Scientist: The target is RNA pyrophosphohydrolase from a Rhodospirillaceae bacterium, and the binder is a nanobody, numbered sequentially along its chain.

Target sequence: MVTDLYRSGVGIMLLNTERRILMGKRIGVESRAWQMPQGGIDECEDPQSAAVRELLEEVGTDKIEILGVSKSWLRYDLPGNMAATSWNGKYKGQRQKWFAMMFTGLDSDINLYTSEHPEFEEWAWMEPEKCLQEIIDFKKLLYRSVFKEFAKFLSS

Starting nanobody: DVQLVESGGGLVQAGGSLRVSCAASGRTDSLLAMGWFRQAPGKEREFVAAIYLEIGNTYYADSVKGRFTISRDSAKNTVYLQMNSLKPEDTAVYYCAARDPQRLGITRESEYYNYWGQGTQVTVSS

Co-folded model of the target and the binder:
Amino acid sequence: MVTDLYRSGVGIMLLNTERRILMGKRIGVESRAWQMPQGGIDECEDPQSAAVRELLEEVGTDKIEILGVSKSWLRYDLPGNMAATSWNGKYKGQRQKWFAMMFTGLDSDINLYTSEHPEFEEWAWMEPEKCLQEIIDFKKLLYRSVFKEFAKFLSS
Amino acid sequence: DVQLVESGGGLVQAGGSLRVSCAASGRTDSLLAMGWFRQAPGKEREFVAAIYLEIGNTYYADSVKGRFTISRDSAKNTVYLQMNSLKPEDTAVYYCAARDPQRLGITRESEYYNYWGQGTQVTVSS
């Protein structure tokens, strides 16, 4: 089935005070498993509420301050074979509002196993260049756009 | 540079309300957040409230949640602190503070603020 639809979602660039970005290693993914937290927007849910909910579900903490939100929806396309098998082939890819957040907790507040369906098995603070090295190829342009959008938070 | 001028302080009876304001001038286009700290005699300066200017998100000290509201008027580069249900322990000099992205950090920590006003006195009598 051919589709022009994009699944609406959110992404989270969570920074610590050293300007490093939280990445999680997806459970059950053999290669290029590291990514920033992300998820879908539920029906009747605003993007900011979705971002905080996804962070709490995937990372186990809401000890954050929101620094900014992307001005536009940022998109990526799934490769054809993945598009056909993801979400019953309904979506060409995702469009996402991205949120830059400052972590206000301690590393010990991070708990990957608080939800019924954990997303990540490991986590790390990474420099932006390392994030680009670790992310799956079809999301690299998305990540460059996110880092360009939030550049003022990444420079010291 | 950025200049911050507080106004609206004064004397008020316990249970009363007061609004203080902070006008920002100068190179305000790069400011990330503005907030309020307070210092009572003999005590260390403590966080009260902050607002991120672009997105409007607000953060409060536990001791003032539900009683104080921070807000902004972006047309005037002015931030307000509405203080309700005032208690004698709210007596302090209230300082306006602001920061730009060069000081990336947590709004409740004063070290992350580059710009400070001279303060305005709030006195709550019993």

Where do they meet?

Colleague: Mainly along the target's strand residues E65 to G68, with R19, M102, loop residue T104 and helix residues K152 and F153 nearby. All structures and binding effects here are computed, so they are plausible guesses rather than measurements.

Scientist: Would Y52R/I106T, in CDR2 and CDR3, be preferred over the starting baseline?

Colleague: No, the baseline is predicted to bind far better. Y52 hydrogen-bonds to target E65 and rests against it and L67. Arginine makes a salt bridge to E65, while T106 trades contact with target T104 for a hydrogen bond to E65. Binder I55 and L104 both lose target L67. That lost packing may outweigh the new polar contacts, but neither edit can be blamed alone.

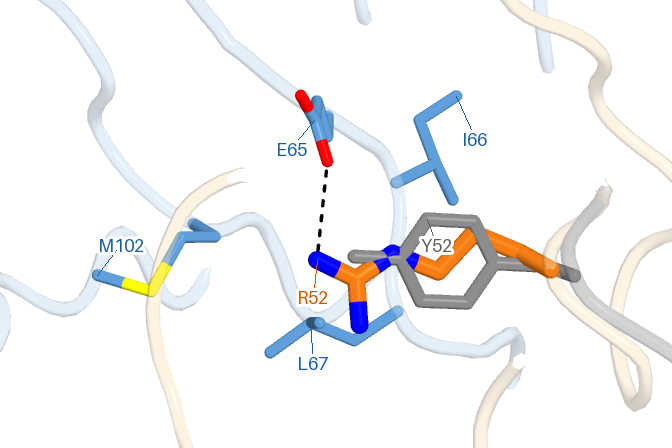
Y52R beside target E65, I66, L67 and M102, with the old side chain gray, the new one orange and target residues blue. Each close-up shows one of several predicted models, with close polar atoms joined by dashes; the discussion ignores those that don't recur across predictions.

Scientist: Does L32G/G105R, in CDR1 and CDR3, improve binding?

Colleague: No, it is a large predicted regression. In the baseline, L32 lies against target F153, and binder G105 grazes target T17, E65 and M102. The mutant cannot be placed reliably. Removing a hydrophobic contact, crowding in an arginine, or both could be responsible.

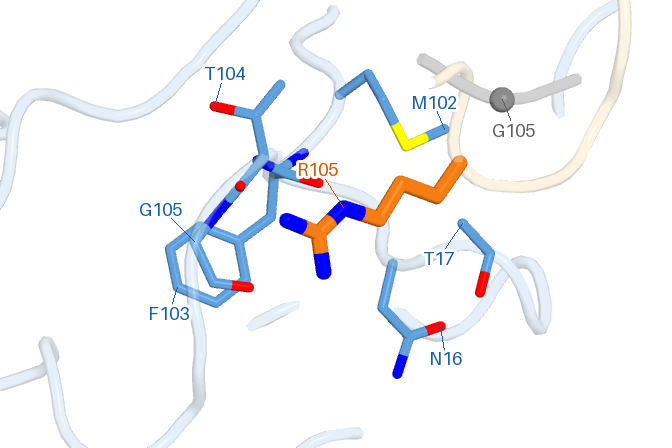
Binder G105R, overlaid on the earlier pose, with target N16, T17, M102, F103, T104 and G105.

Scientist: Hypothetically, would I55V/Q102S, in CDR2 and CDR3, make binding worse or better?

Colleague: Better, by prediction, and this becomes the baseline. I55 touches target I66, L67 and G68, whereas the shorter valine touches only G68. S102 keeps glutamine's hydrogen bond to target R19, which uses the binder's backbone. These contacts don't explain the gain or tell us which edit supplies it.

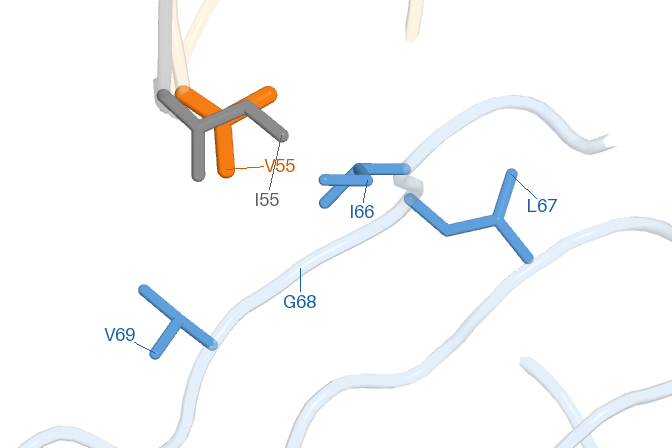
I55V with target I66, L67, G68 and V69.

Scientist: Would Y59F, in CDR2, be preferred over this baseline?

Colleague: No, the baseline is expected to bind better. Either ring sits against target E65, but phenylalanine lacks the hydroxyl that hydrogen-bonds to the backbone of target I66, probably the main cost. Binder P101 also gains contact with target F153, while binder T107 loses its packing against E65.

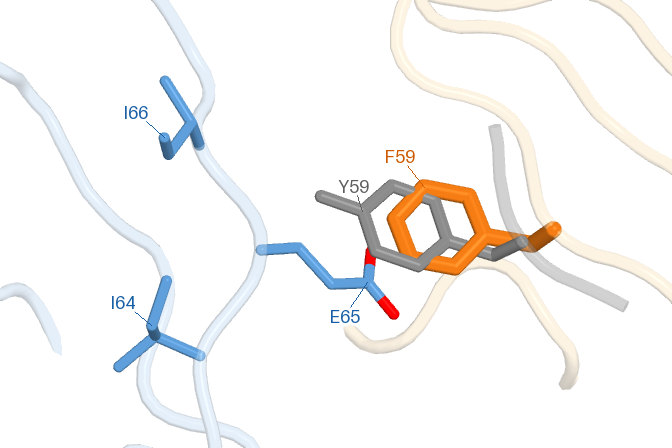
Y59F with target I64, E65 and I66.

Scientist: Is P101E, in CDR3, an improvement?

Colleague: No, modelled binding is about the same, so proline stays. Both residues contact target K152 and hydrogen-bond through their backbone to target R19. Despite its charge, glutamate forms no salt bridge with K152. Binder V55 gains target L67, while binder S102 loses its bond to R19.

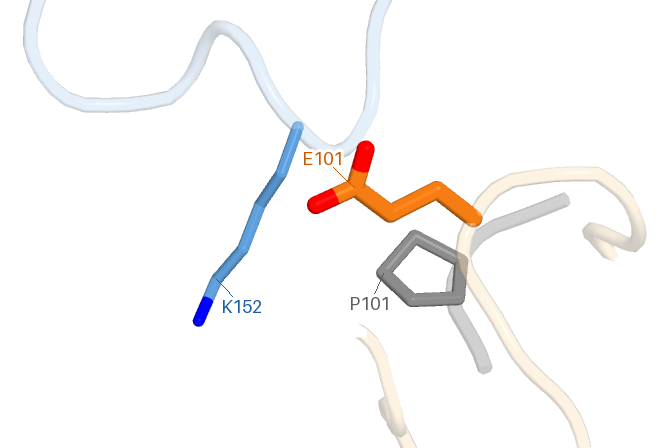
P101E with target K152.

Scientist: Would I106L, in CDR3, make binding worse or better?

Colleague: Neither, as predicted here, and the baseline stands. Leucine leans on target T104 just as isoleucine does, suggesting that the branching of this hydrophobic side chain matters little.

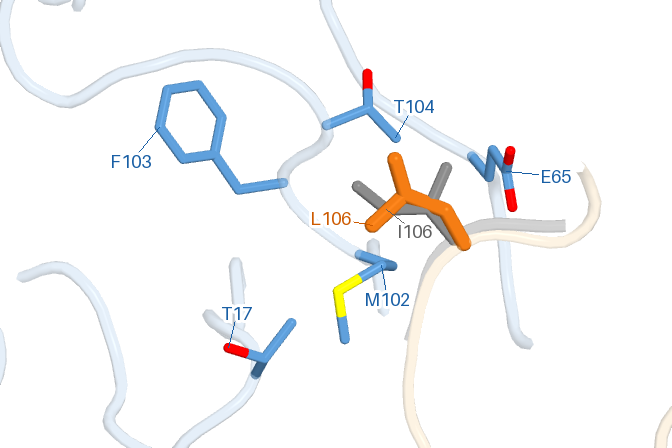
I106L with target T17, E65, M102, F103 and T104.

Scientist: Would the V55T mutant engage the target better than the baseline?

Colleague: No, its predicted binding is worse. Threonine keeps valine's contact with target G68, and binder N57 gains a hydrogen bond to target Q48. The two side chains have similar shapes, so the likely cost is putting a hydroxyl where a methyl group suits the surface.

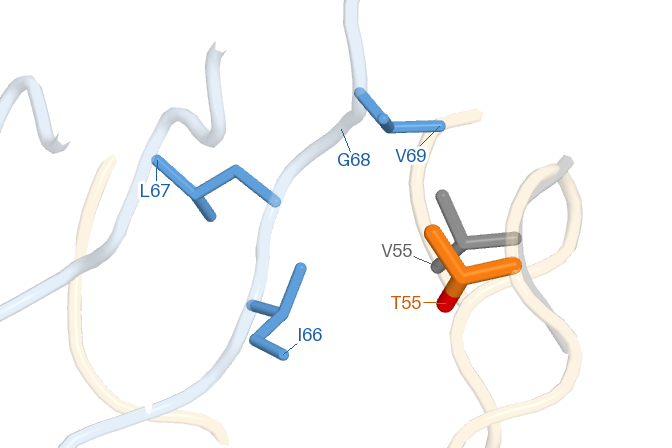
V55T with target I66, L67, G68 and V69.

Scientist: Does N57S, in CDR2, improve binding?

Colleague: Yes, it is a predicted improvement and becomes the baseline. Asparagine only brushes target Q48 and I66, while serine hydrogen-bonds to the I66 backbone. Its shorter reach seems to suit that strand. Binder L32 gains target K152 and binder V55 gains target L67, though binder P101 loses K152 and S102 loses its bond to target R19.

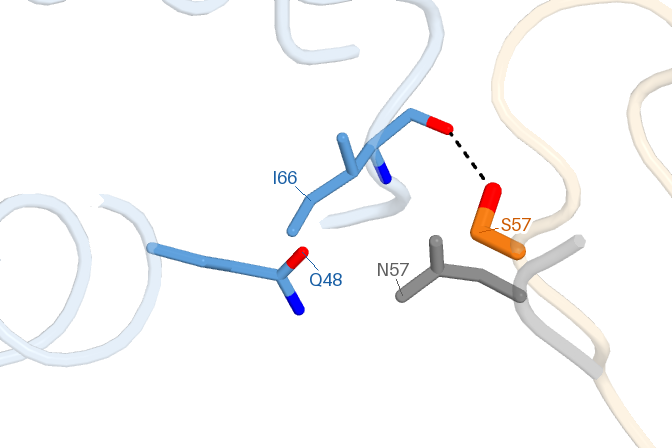
N57S with target Q48 and I66.

Scientist: Would L32Y/P101T, in CDR1 and CDR3, make binding worse or better?

Colleague: Far worse in the prediction, with no trustworthy placement on the target. In the baseline, L32 nestles against target K152 and F153, and the P101 backbone bonds to target R19. Tyrosine might crowd the helix, or losing proline might loosen the loop, although P101E is tolerated. The edits' effects can't be separated.

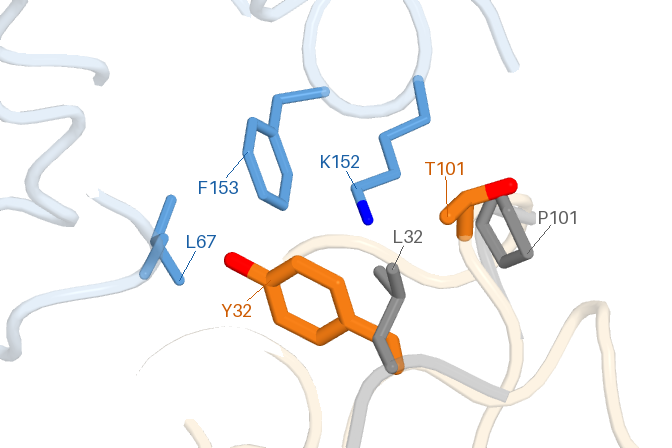
L32Y/P101T, overlaid on the earlier pose, with target L67, K152 and F153.

Scientist: Would I106H be preferred over the baseline?

Colleague: No, computed binding is worse. Histidine keeps the contact with target T104 and adds a hydrogen bond to target E65. Binder S102 regains its bond to target R19, but binder L32 loses target K152. Perhaps fitting the ring costs more than the new bonds return.

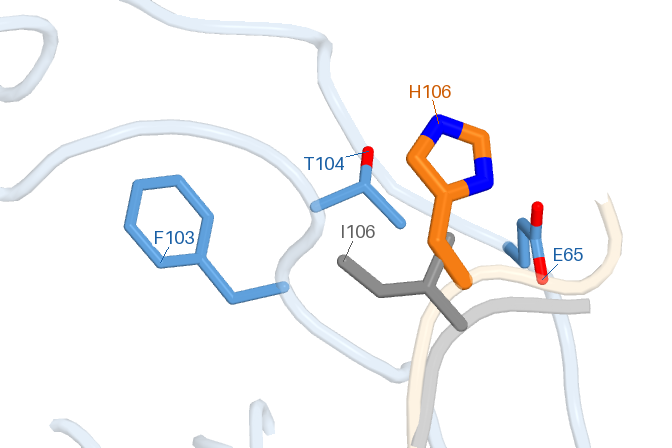
I106H with target E65, F103 and T104.

Scientist: Does Y59N represent an improvement?

Colleague: No, a large regression is predicted, and the binding geometry becomes uncertain. Tyrosine lays its ring against target E65 and reaches the I66 backbone with its hydroxyl. Asparagine is polar too, but probably too short to do both jobs.

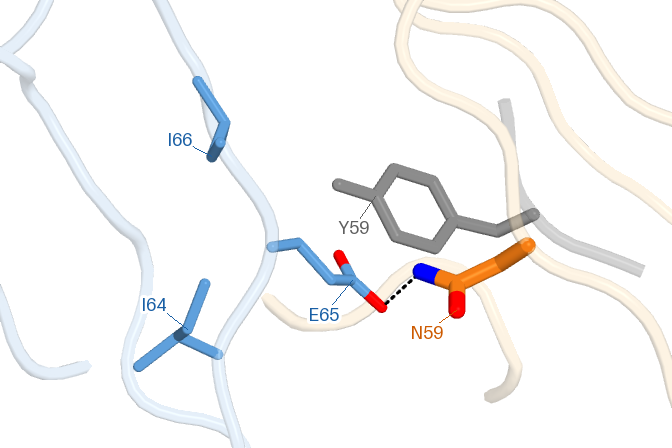
Y59N with target I64, E65 and I66.

Scientist: Hypothetically, is V55L worse or better for binding?

Colleague: Worse, as modelled. In the current baseline, valine touches target I66, L67 and G68. Leucine is larger yet loses L67, which suggests that shape matters here as well as hydrophobicity.

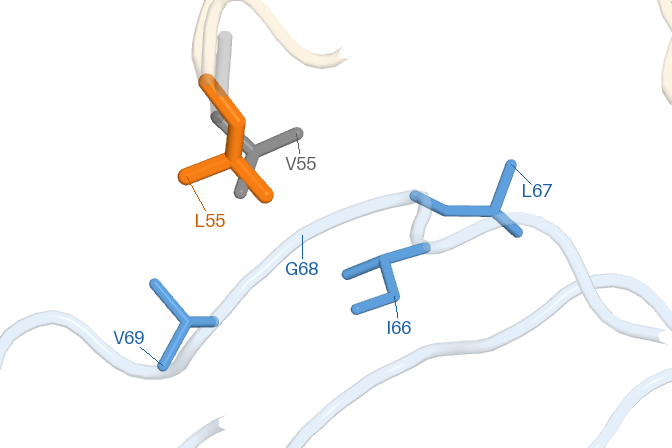
V55L with target I66, L67, G68 and V69.

Scientist: Would V55N be preferred over the baseline?

Colleague: No, the baseline is predicted to bind far better. The mutant has no dependable pose from which to read contacts. Plausibly, an amide pressed against target I66, L67 and G68 would have to shed water without finding a partner, a cost valine avoids.

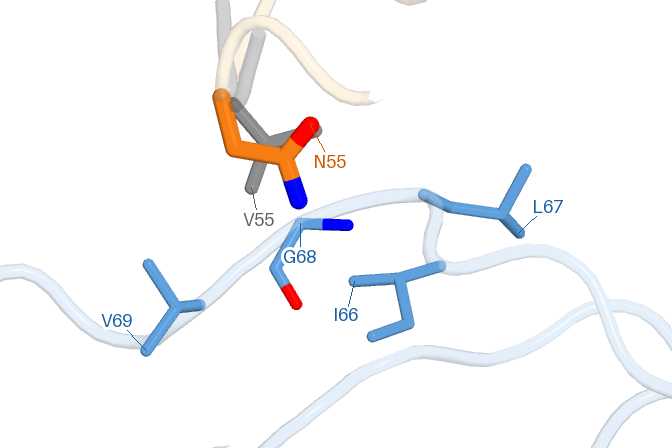
V55N, overlaid on the earlier pose, with target I66, L67, G68 and V69.

Scientist: Does Y59F improve binding now that the binder carries S57?

Colleague: No, here it is a large predicted regression. The ring still meets target E65, but the hydrogen bond to the I66 backbone disappears, and so does the one from S57. Binder L32 also loses target K152, and V55 loses target L67. The tyrosine hydroxyl may help hold its neighbours in position.

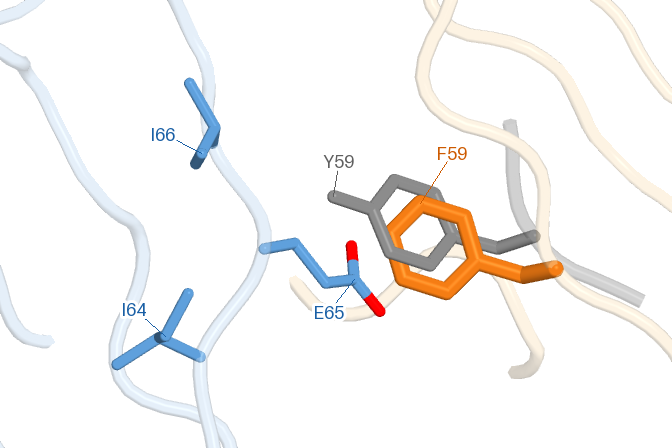
Y59F with target I64, E65 and I66.

Scientist: Would I106S make binding worse or better?

Colleague: Better, according to the prediction, so it joins the baseline. Serine keeps isoleucine's contact with target T104 and adds a hydrogen bond to target E65, while binder Y52 gains target I66. Histidine also bonds to E65, so serine's small size may be the difference. Threonine makes that bond too, but its effect is tangled with Y52R.

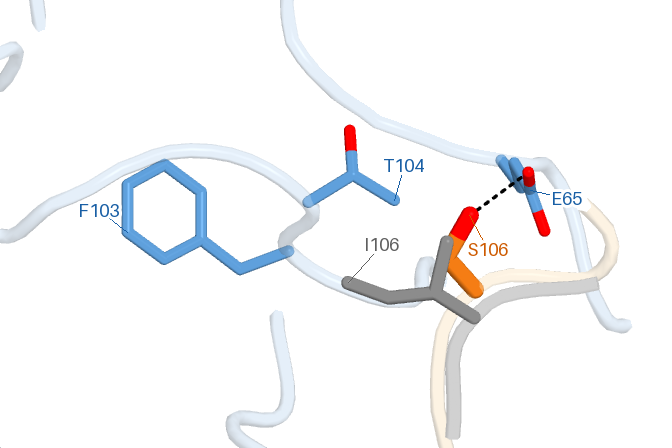
I106S with target E65, F103 and T104.

Scientist: Would T107K, in CDR3, be preferred over that baseline?

Colleague: No, it is expected to bind far worse, and no reliable pose emerges. T107 lies against target E65 and hydrogen-bonds to it through both backbone and side chain. Lysine offers a complementary charge, but its long, flexible chain probably cannot reproduce that close fit.

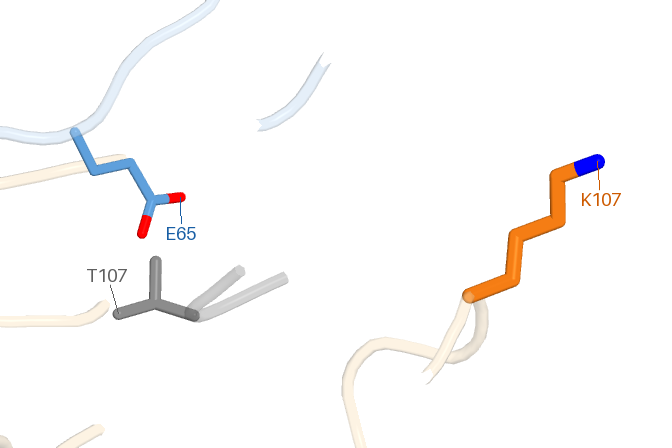
T107K, overlaid on the earlier pose, with target E65.

Scientist: Which design comes out best overall?

Colleague: The one carrying I55V/N57S/Q102S/I106S. It is predicted to bind far better than the start, with a confidently modelled interface.

Final nanobody: DVQLVESGGGLVQAGGSLRVSCAASGRTDSLLAMGWFRQAPGKEREFVAAIYLEVGSTYYADSVKGRFTISRDSAKNTVYLQMNSLKPEDTAVYYCAARDPSRLGSTRESEYYNYWGQGTQVTVSS

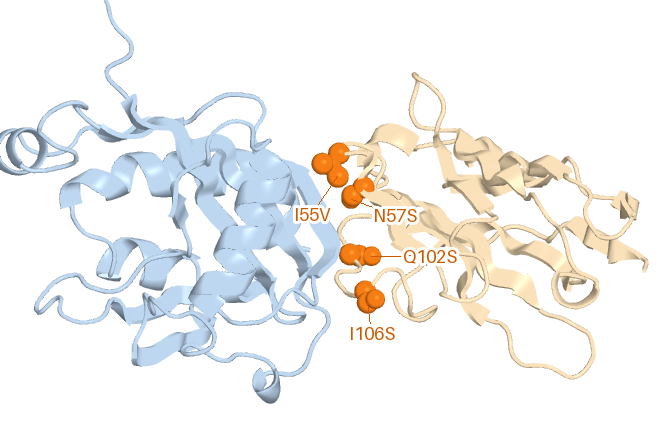
The whole final complex, with the target pale blue, the binder pale orange and side chains that differ from the start as orange spheres.

Scientist: So what does this target want from a binder?

Colleague: The predictions favor well-placed hydrogen bonds along its strand. Target E65 takes neutral hydroxyl donors from binder Y52, S106 and T107, while the backbone of target I66 pairs with a short serine at binder position 57 and a full tyrosine at 59. Compact, nonpolar valine suits position 55, covering target I66 to V69. Around these, binder L32 meets the target's helix, binder L104 contacts target L15, R19, L67 and M102, and the backbone of binder P101 bonds to R19.

They disfavor removing the hydroxyl of Y59, putting polar or longer side chains at 55, histidine at 106 or lysine at 107. The pairs Y52R/I106T, L32G/G105R and L32Y/P101T are also best avoided. Around target E65, close fit appears to count for more than opposite charge.